Designing a nanobody for a greasy patch with a charged rim

The site on GL16454, a protein from the obscura group of fruit flies, poses a mixed chemical problem. Leucine, isoleucine and phenylalanine side chains offer oily surface to bury, but both acids and bases lie around them. A binder has to cover the first while accommodating the second.

The target sequence, possibly a single domain of the protein: MSFDRNTNNTQEPTAAAASDTREETLVESLMENLVHIRVQQRSSSRKTITTVQGLAAEFDLKKITRACRKEFACNGTVTEHPEQGLVIHLEGDQRENVRQWLIKTDLCKPDQLKVH

The starting nanobody: AVQLQASGGGFVQPGGSLRLSCAASGFSIEISTMGWFRQAPGKEREFVSAIIGLLDKIYYADSVKGRFTISRDNSKNTVYLQMNSLRAEDTATYYCAAREGVTEPSDEPEALKYWGQGTQVTVSS

Predicted starting complex, target first:
Amino acid sequence: MSFDRNTNNTQEPTAAAASDTREETLVESLMENLVHIRVQQRSSSRKTITTVQGLAAEFDLKKITRACRKEFACNGTVTEHPEQGLVIHLEGDQRENVRQWLIKTDLCKPDQLKVH
Amino acid sequence: AVQLQASGGGFVQPGGSLRLSCAASGFSIEISTMGWFRQAPGKEREFVSAIIGLLDKIYYADSVKGRFTISRDNSKNTVYLQMNSLRAEDTATYYCAAREGVTEPSDEPEALKYWGQGTQVTVSS
């Protein structure tokens, strides 16, 4: 079932040694870094915003956001922060929708996701 | 439901060209890995080309590199395979296959979830 992709490269590179290139597979993203799904309420409008933080940097998050906008019928954008990196913002409380969608599309495993 | 429809095959002389199309429905090719495979009678299915949408990466098998070009039209949710300088060895049934997300189809063709029916390409001398 699972498995194998993240156990090795037979070449144990070595990855630590090795360049992070081999560790920058989807597996690297999974083992130590979580994807955080949060909701915030904007104080001025009482509208909710869902944020998604921690997706693999190699993914084109604008494409992911575009797919989520269509799937959830909501607005969304990507913002870049100097210390937080790229963060997806979706209008409304989309936490469950995003969680299920990321799993359905195999972009994340369930245990990579933290829903706050 | 998810469907992949491959079309554009046909009969062509050596040195000729064909363009295959793979129209997808039920998922977005923009966030997906899309691949072309082929199988000649009595042979194993082999990888031809792929595009990993989320990474904007394109791959070709050595046997077709320089002659075949994979491309896509996101507005039509369709992937194409332009096949030029066709040879008898290119005769096969061509299949498009896909999954959402990222995979390496040349190494793990079983990771592809959706398979089209296939379109016949026949190159006769």

All structures and outcomes here are computed by a structural model, so they are plausible predictions that no experiment has checked. Nanobody numbering is sequential along the chain, and CDR1, CDR2 and CDR3 are its binding loops.

At the start, the nanobody's CDR2 lies against target Phe59 and its neighbours, CDR1 meets target Lys63 and Arg66, and CDR3 reaches target Thr105 and Asp106. Each step edits the running best and is compared with it.

1. The first edit is serine 106 to tyrosine, at a CDR3 position with no lasting hold on the target. Predicted binding is essentially unchanged, and serine stays. The tyrosine finds no partner either, which may explain the indifference, although binder Leu54 loses a backbone hydrogen bond and binder Lys113 a salt bridge.

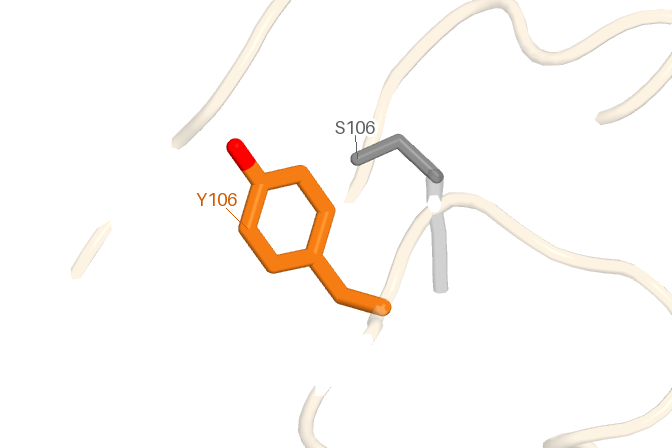
Serine 106 to tyrosine, with the old side chain gray and the new one orange; target residues, blue in these close-ups, are too distant to appear here. Dashes in these pictures mark polar contacts in a single prediction; the text goes by what most predictions agree on, which may be fewer bonds.

2. In CDR2, aspartate 56 to glycine removes a side chain that forms a salt bridge with target Lys63 while sitting near the like charge of target Asp60. The modelled interaction gets far weaker, and the edit is dropped. The nanobody no longer settles into a reliable position. The bridge probably outweighs the repulsion, though glycine may also loosen the loop.

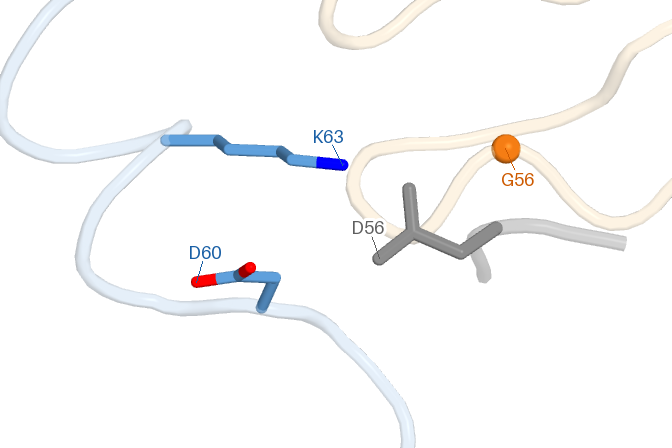
Aspartate 56 to glycine, beside target Asp60 and Lys63.

3. Glutamate 108 to arginine reverses the charge of a CDR3 residue that has no regular partner. Predicted affinity rises, making this the running best. The nanobody shifts, and its Arg108 rests against target Glu24 in a salt bridge. That attraction seems to outweigh bringing binder Glu104 and Asp107 near another acid, target Glu23.

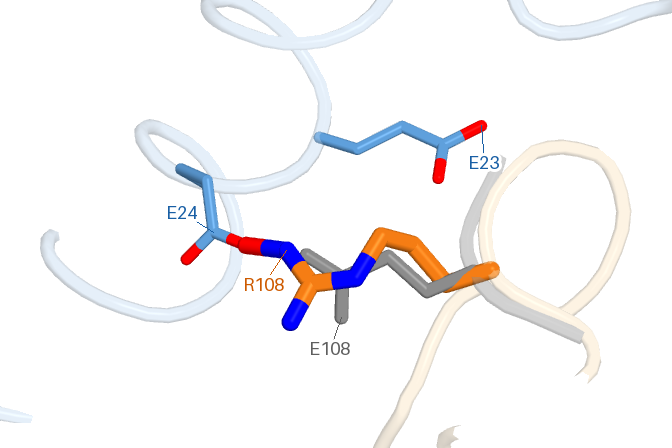
Glutamate 108 to arginine, with target Glu23 and Glu24.

4. Glutamate 30 to glutamine neutralizes a CDR1 residue that leans on target Lys63 and pairs with target Arg66. Predicted binding is sharply reduced, so glutamate stays. No dependable arrangement of the complex emerges. Because glutamine is nearly the same size, the likely loss is negative charge beside these two bases.

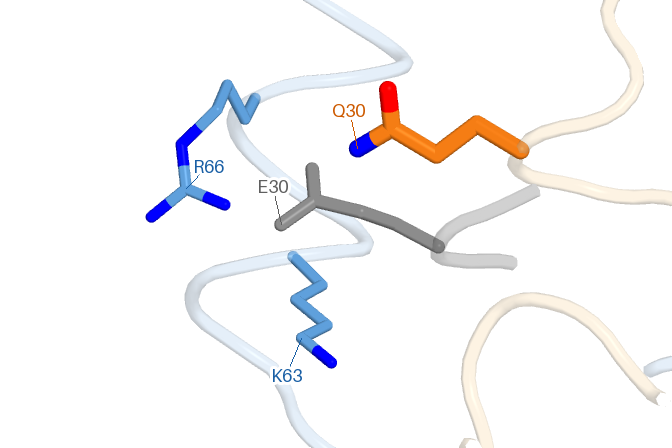
Glutamate 30 to glutamine, near target Lys63 and Arg66.

5. Three edits arrive together: leucine 54 to isoleucine, leucine 55 to isoleucine and glutamate 100 to asparagine. In CDR2, Leu54 touches target Phe59, Ile64 and Leu107 and shares a backbone hydrogen bond with target Asp60, while Leu55 touches target Glu58 and Phe59. In CDR3, Glu100 lies against target Thr105. Predicted binding is improved, and all three are carried forward. The nanobody repositions, keeping those contacts while its Ile55 also reaches target Leu26 and Leu30. Binder Val102 meets target Leu30, and binder Gly101 and Glu104 hydrogen-bond to the target backbone at Thr105 and Leu26, respectively. Glu104 also leaves target Glu23, and binder Arg99 loses some contact with target Asp106 but keeps their salt bridge. Fuller burial of the oily patch plausibly helps, but no single edit can take the credit.

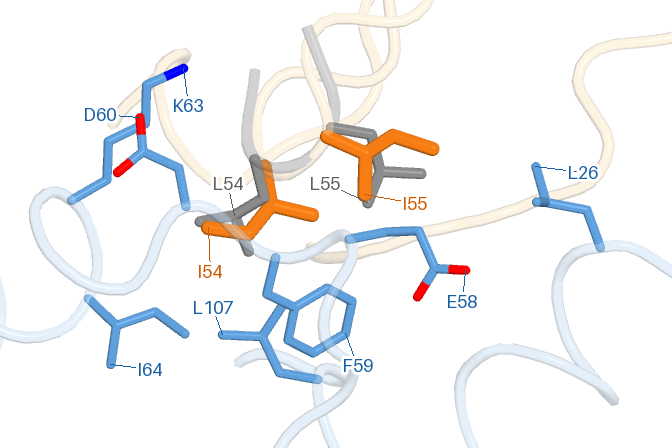
Leucines 54 and 55 to isoleucine, among target residues including Leu26, Phe59, Ile64 and Leu107.

6. Threonine 103 to arginine places a long, charged side chain where CDR3 only grazes target Leu26 and Val27. The edit is predicted to impair binding severely and is discarded. The model cannot place this variant with confidence. Perhaps the loop, in its present shape, cannot accommodate arginine beside those nonpolar residues.

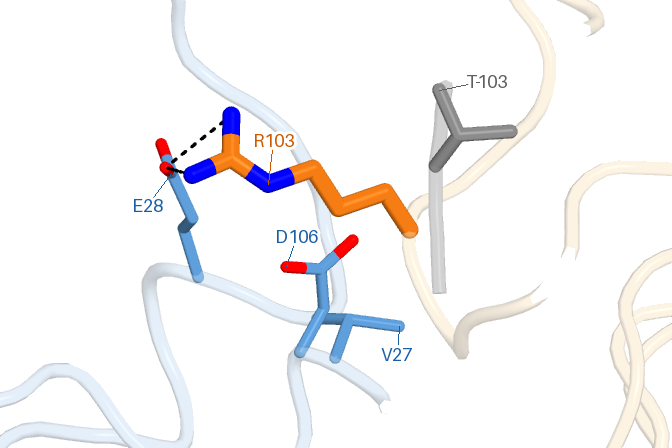
Threonine 103 to arginine, with target Val27, Glu28 and Asp106.

7. This step combines glutamate 30 to arginine, isoleucine 54 to glutamate and arginine 99 to proline. Binder Glu30 meets target Lys63 and Arg66, binder Ile54 sits against target Phe59, Ile64 and Leu107, and binder Arg99 pairs with target Asp106. Predicted affinity falls steeply, and none is kept. No convincing complex forms, and any edit could be responsible: one sets a positive charge among bases, one puts an acid on oily surface, and one removes a salt bridge.

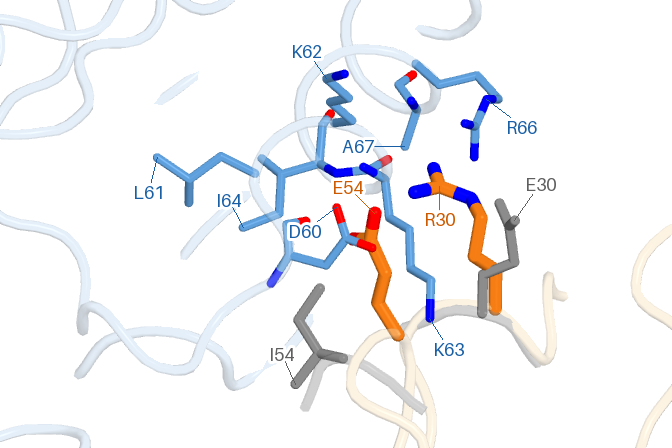
Isoleucine 54 to glutamate and glutamate 30 to arginine, with target residues including Asp60, Lys63, Ile64 and Arg66.

8. Next come tyrosine 59 to tryptophan, proline 105 to lysine and arginine 108 to aspartate. Tyr59 in CDR2 brushes target Leu26, while in CDR3 neither Pro105 nor, by now, Arg108 has a stable contact. The modelled interaction gets weaker, so the running best stands. In a shifted complex, binder Trp59 touches target Arg22 and Glu23, binder Lys105 touches target Glu24, and binder Ser106 hydrogen-bonds to target Glu23. Binder Glu104, however, loses its hold on target Leu26, which may cost more than the new contacts repay.

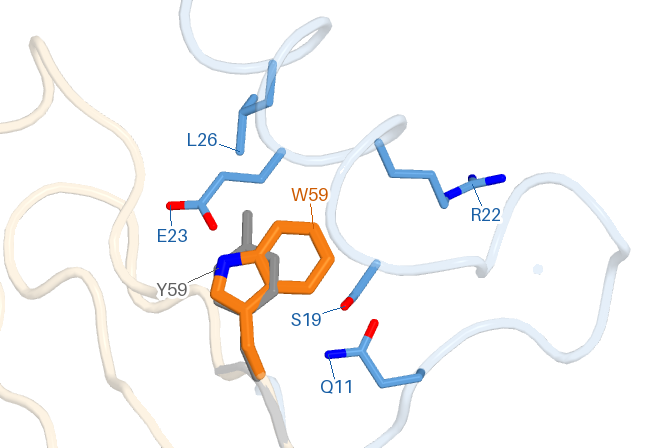
Tyrosine 59 to tryptophan, with target residues including Arg22, Glu23 and Leu26.

9. Glutamate 30 to aspartate shortens the CDR1 acid that touches target Lys63 and bridges to target Arg66. The edit is predicted to improve binding and joins the running best. Asp30 keeps the Lys63 contact but not the salt bridge, and binder Asn100 now touches target Asp106. Taken with step 4, this suggests that negative charge matters more than that particular bridge. The contacts do not clearly explain why shorter is better.

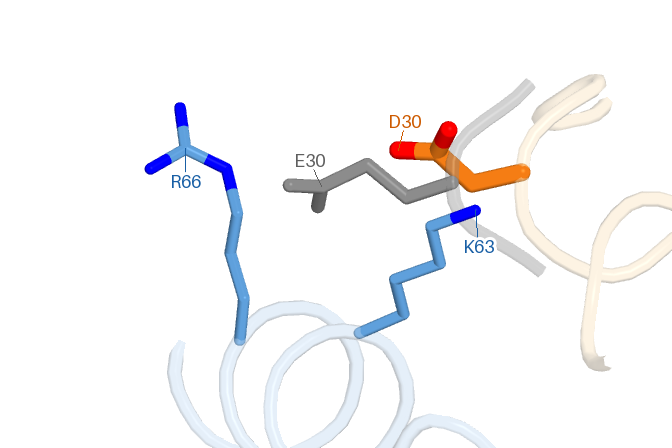
Glutamate 30 to aspartate, near target Lys63 and Arg66.

10. Threonine 103 to arginine returns on the updated nanobody, where the threonine just skims target Val27. Predicted binding is again greatly reduced, and threonine stays. Once more the complex has no well-defined arrangement, so the change in CDR1 apparently does nothing to help CDR3 house an arginine.

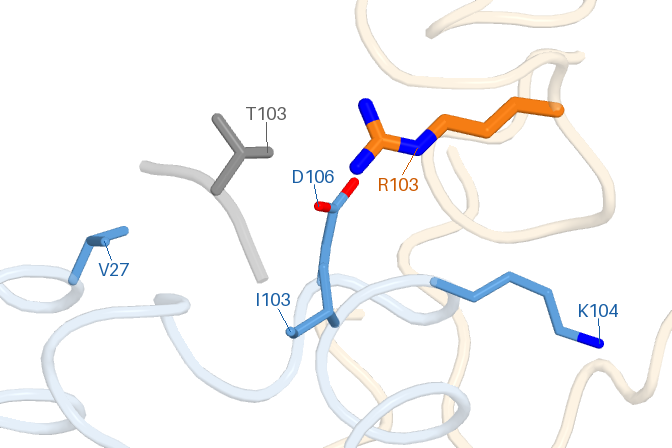
Threonine 103 to arginine, with target Val27, Ile103, Lys104 and Asp106.

11. Glutamate 104 to aspartate shortens a CDR3 residue that lies along target Thr25, Leu26 and Val27, hydrogen-bonding to the threonine and to the backbone of the other two. Predicted affinity falls, and the edit is set aside. The nanobody moves, its Asp104 holds nothing consistently, and its Asn100 parts from target Asp106. Acids often cap exposed backbone amides at the start of a helix, and aspartate is probably too short to do so here.

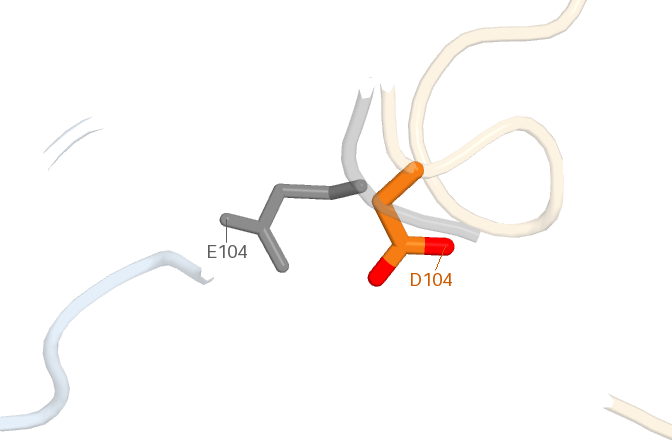
Glutamate 104 to aspartate, with no target residue near enough to draw.

12. Serine 28 to asparagine comes with valine 102 to proline and threonine 103 to arginine. Ser28 in CDR1 has no settled contact, while in CDR3 Val102 rests on target Leu26 and Leu30 and Thr103 grazes target Val27. The modelled interaction gets weaker, and all three are dropped. In the rearranged complex, binder Asn28 brushes target Ala67, binder Pro102 meets target Val27, Phe59 and Leu107, and binder Arg103 forms a salt bridge with target Asp106. Proline may reshape the loop enough to admit arginine. The likely price is that binder Ile55 and Glu104 no longer lie against target Leu26, and Ile55 also loses target Leu30.

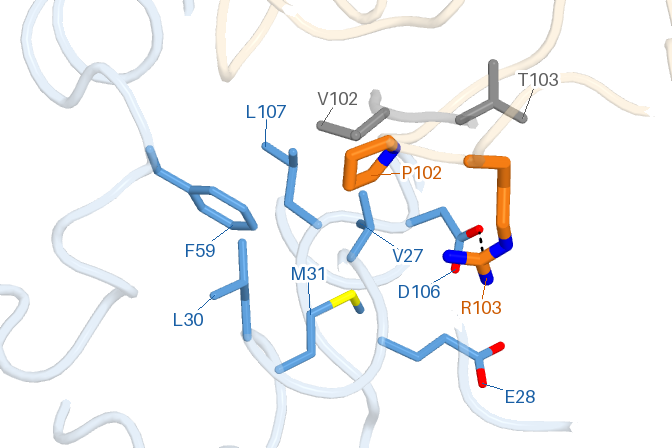
Valine 102 to proline and threonine 103 to arginine, with target residues including Val27, Phe59, Asp106 and Leu107.

13. Isoleucine 55 to glutamate puts an acid where CDR2 contacts target Leu26, Leu30, Glu58 and Phe59. Predicted affinity falls a long way, so isoleucine remains. The model finds no trustworthy fit, probably because the charge would be buried against oily side chains and next to another acid.

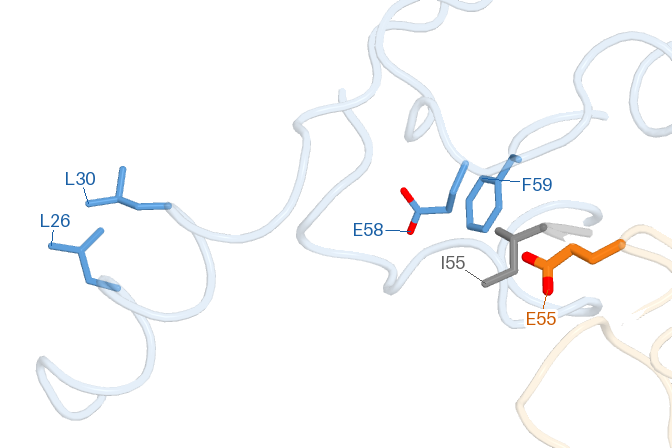
Isoleucine 55 to glutamate, facing target Leu26, Leu30, Glu58 and Phe59.

14. Isoleucine 55 to phenylalanine offers an aromatic ring to the same target residues. This too is predicted to impair binding heavily and is not kept. With no reliable complex to inspect, a reasonable guess is that the rigid ring is too bulky for a space that accepts leucine and isoleucine.

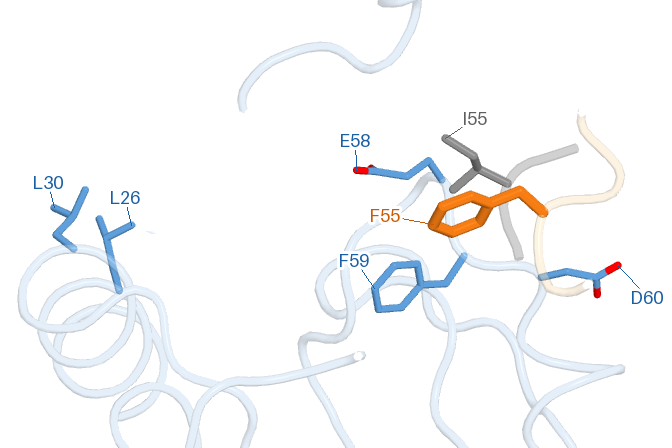
Isoleucine 55 to phenylalanine, facing target Leu26, Leu30, Glu58, Phe59 and Asp60.

15. Alanine 111 to serine adds a hydroxyl to a CDR3 residue with no persistent target contact. Predicted binding is reduced, and alanine stays. Serine gains no partner, but the nanobody shifts and its Asn100 loses touch with target Asp106. The effect may run through loop shape, since direct contacts do not explain it.

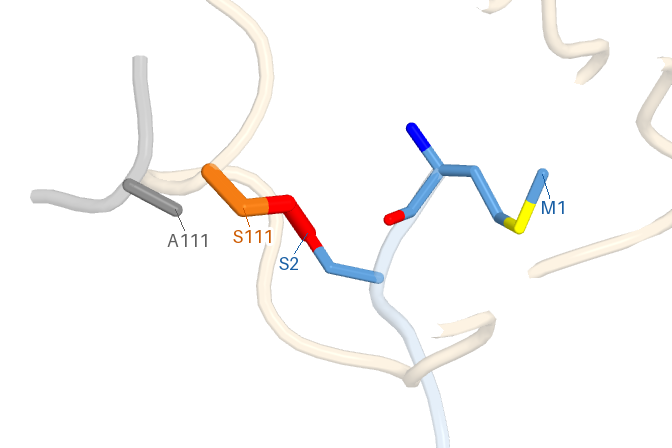
Alanine 111 to serine, with target Met1 and Ser2.

The best design overall is the one from step 9: AVQLQASGGGFVQPGGSLRLSCAASGFSIDISTMGWFRQAPGKEREFVSAIIGIIDKIYYADSVKGRFTISRDNSKNTVYLQMNSLRAEDTATYYCAARNGVTEPSDRPEALKYWGQGTQVTVSS

It differs from the start by Asp30, Ile54, Ile55, Asn100 and Arg108. Its predicted binding is greatly improved, though confidence in the modelled interface is only moderate.

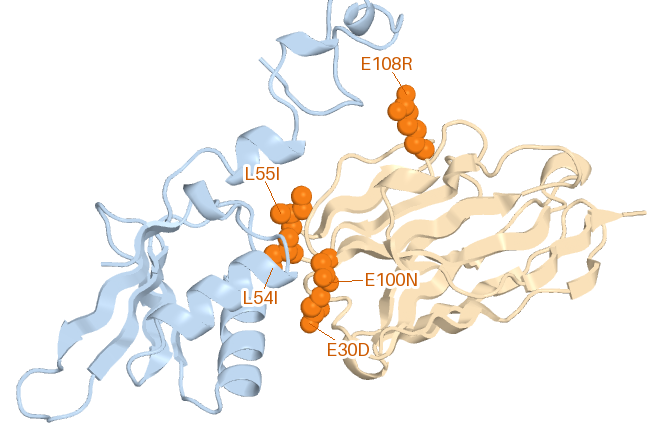
The final complex, with the target pale blue, the nanobody pale orange and the side chains that differ from the start as orange spheres.

So what does this target want? At the centre, the predictions favor medium-sized aliphatic side chains: binder Ile54 on target Phe59, Ile64 and Leu107, and binder Ile55 and Val102 on target Leu26 and Leu30. Backbone hydrogen bonds secure this core, from binder Gly53, Ile54 and Gly101 to target Lys63, Asp60 and Thr105, respectively.

Around the rim, they favor acids at binder positions 30 and 56 facing target Lys63, and the best design sets its Arg99 and Asn100 against target Asp106. Length matters as well as charge, with aspartate preferred at binder position 30 and glutamate at 104, where it reaches the backbone of target Leu26 and Val27. Binder Arg108 helps when introduced, though its salt bridge does not persist.

The predictions argue against removing the charge at binder position 30 or 56, placing an acid or a bulky ring at 55, and putting arginine at 103. They also suggest that new contacts elsewhere are a poor trade for a weaker hold on target Leu26.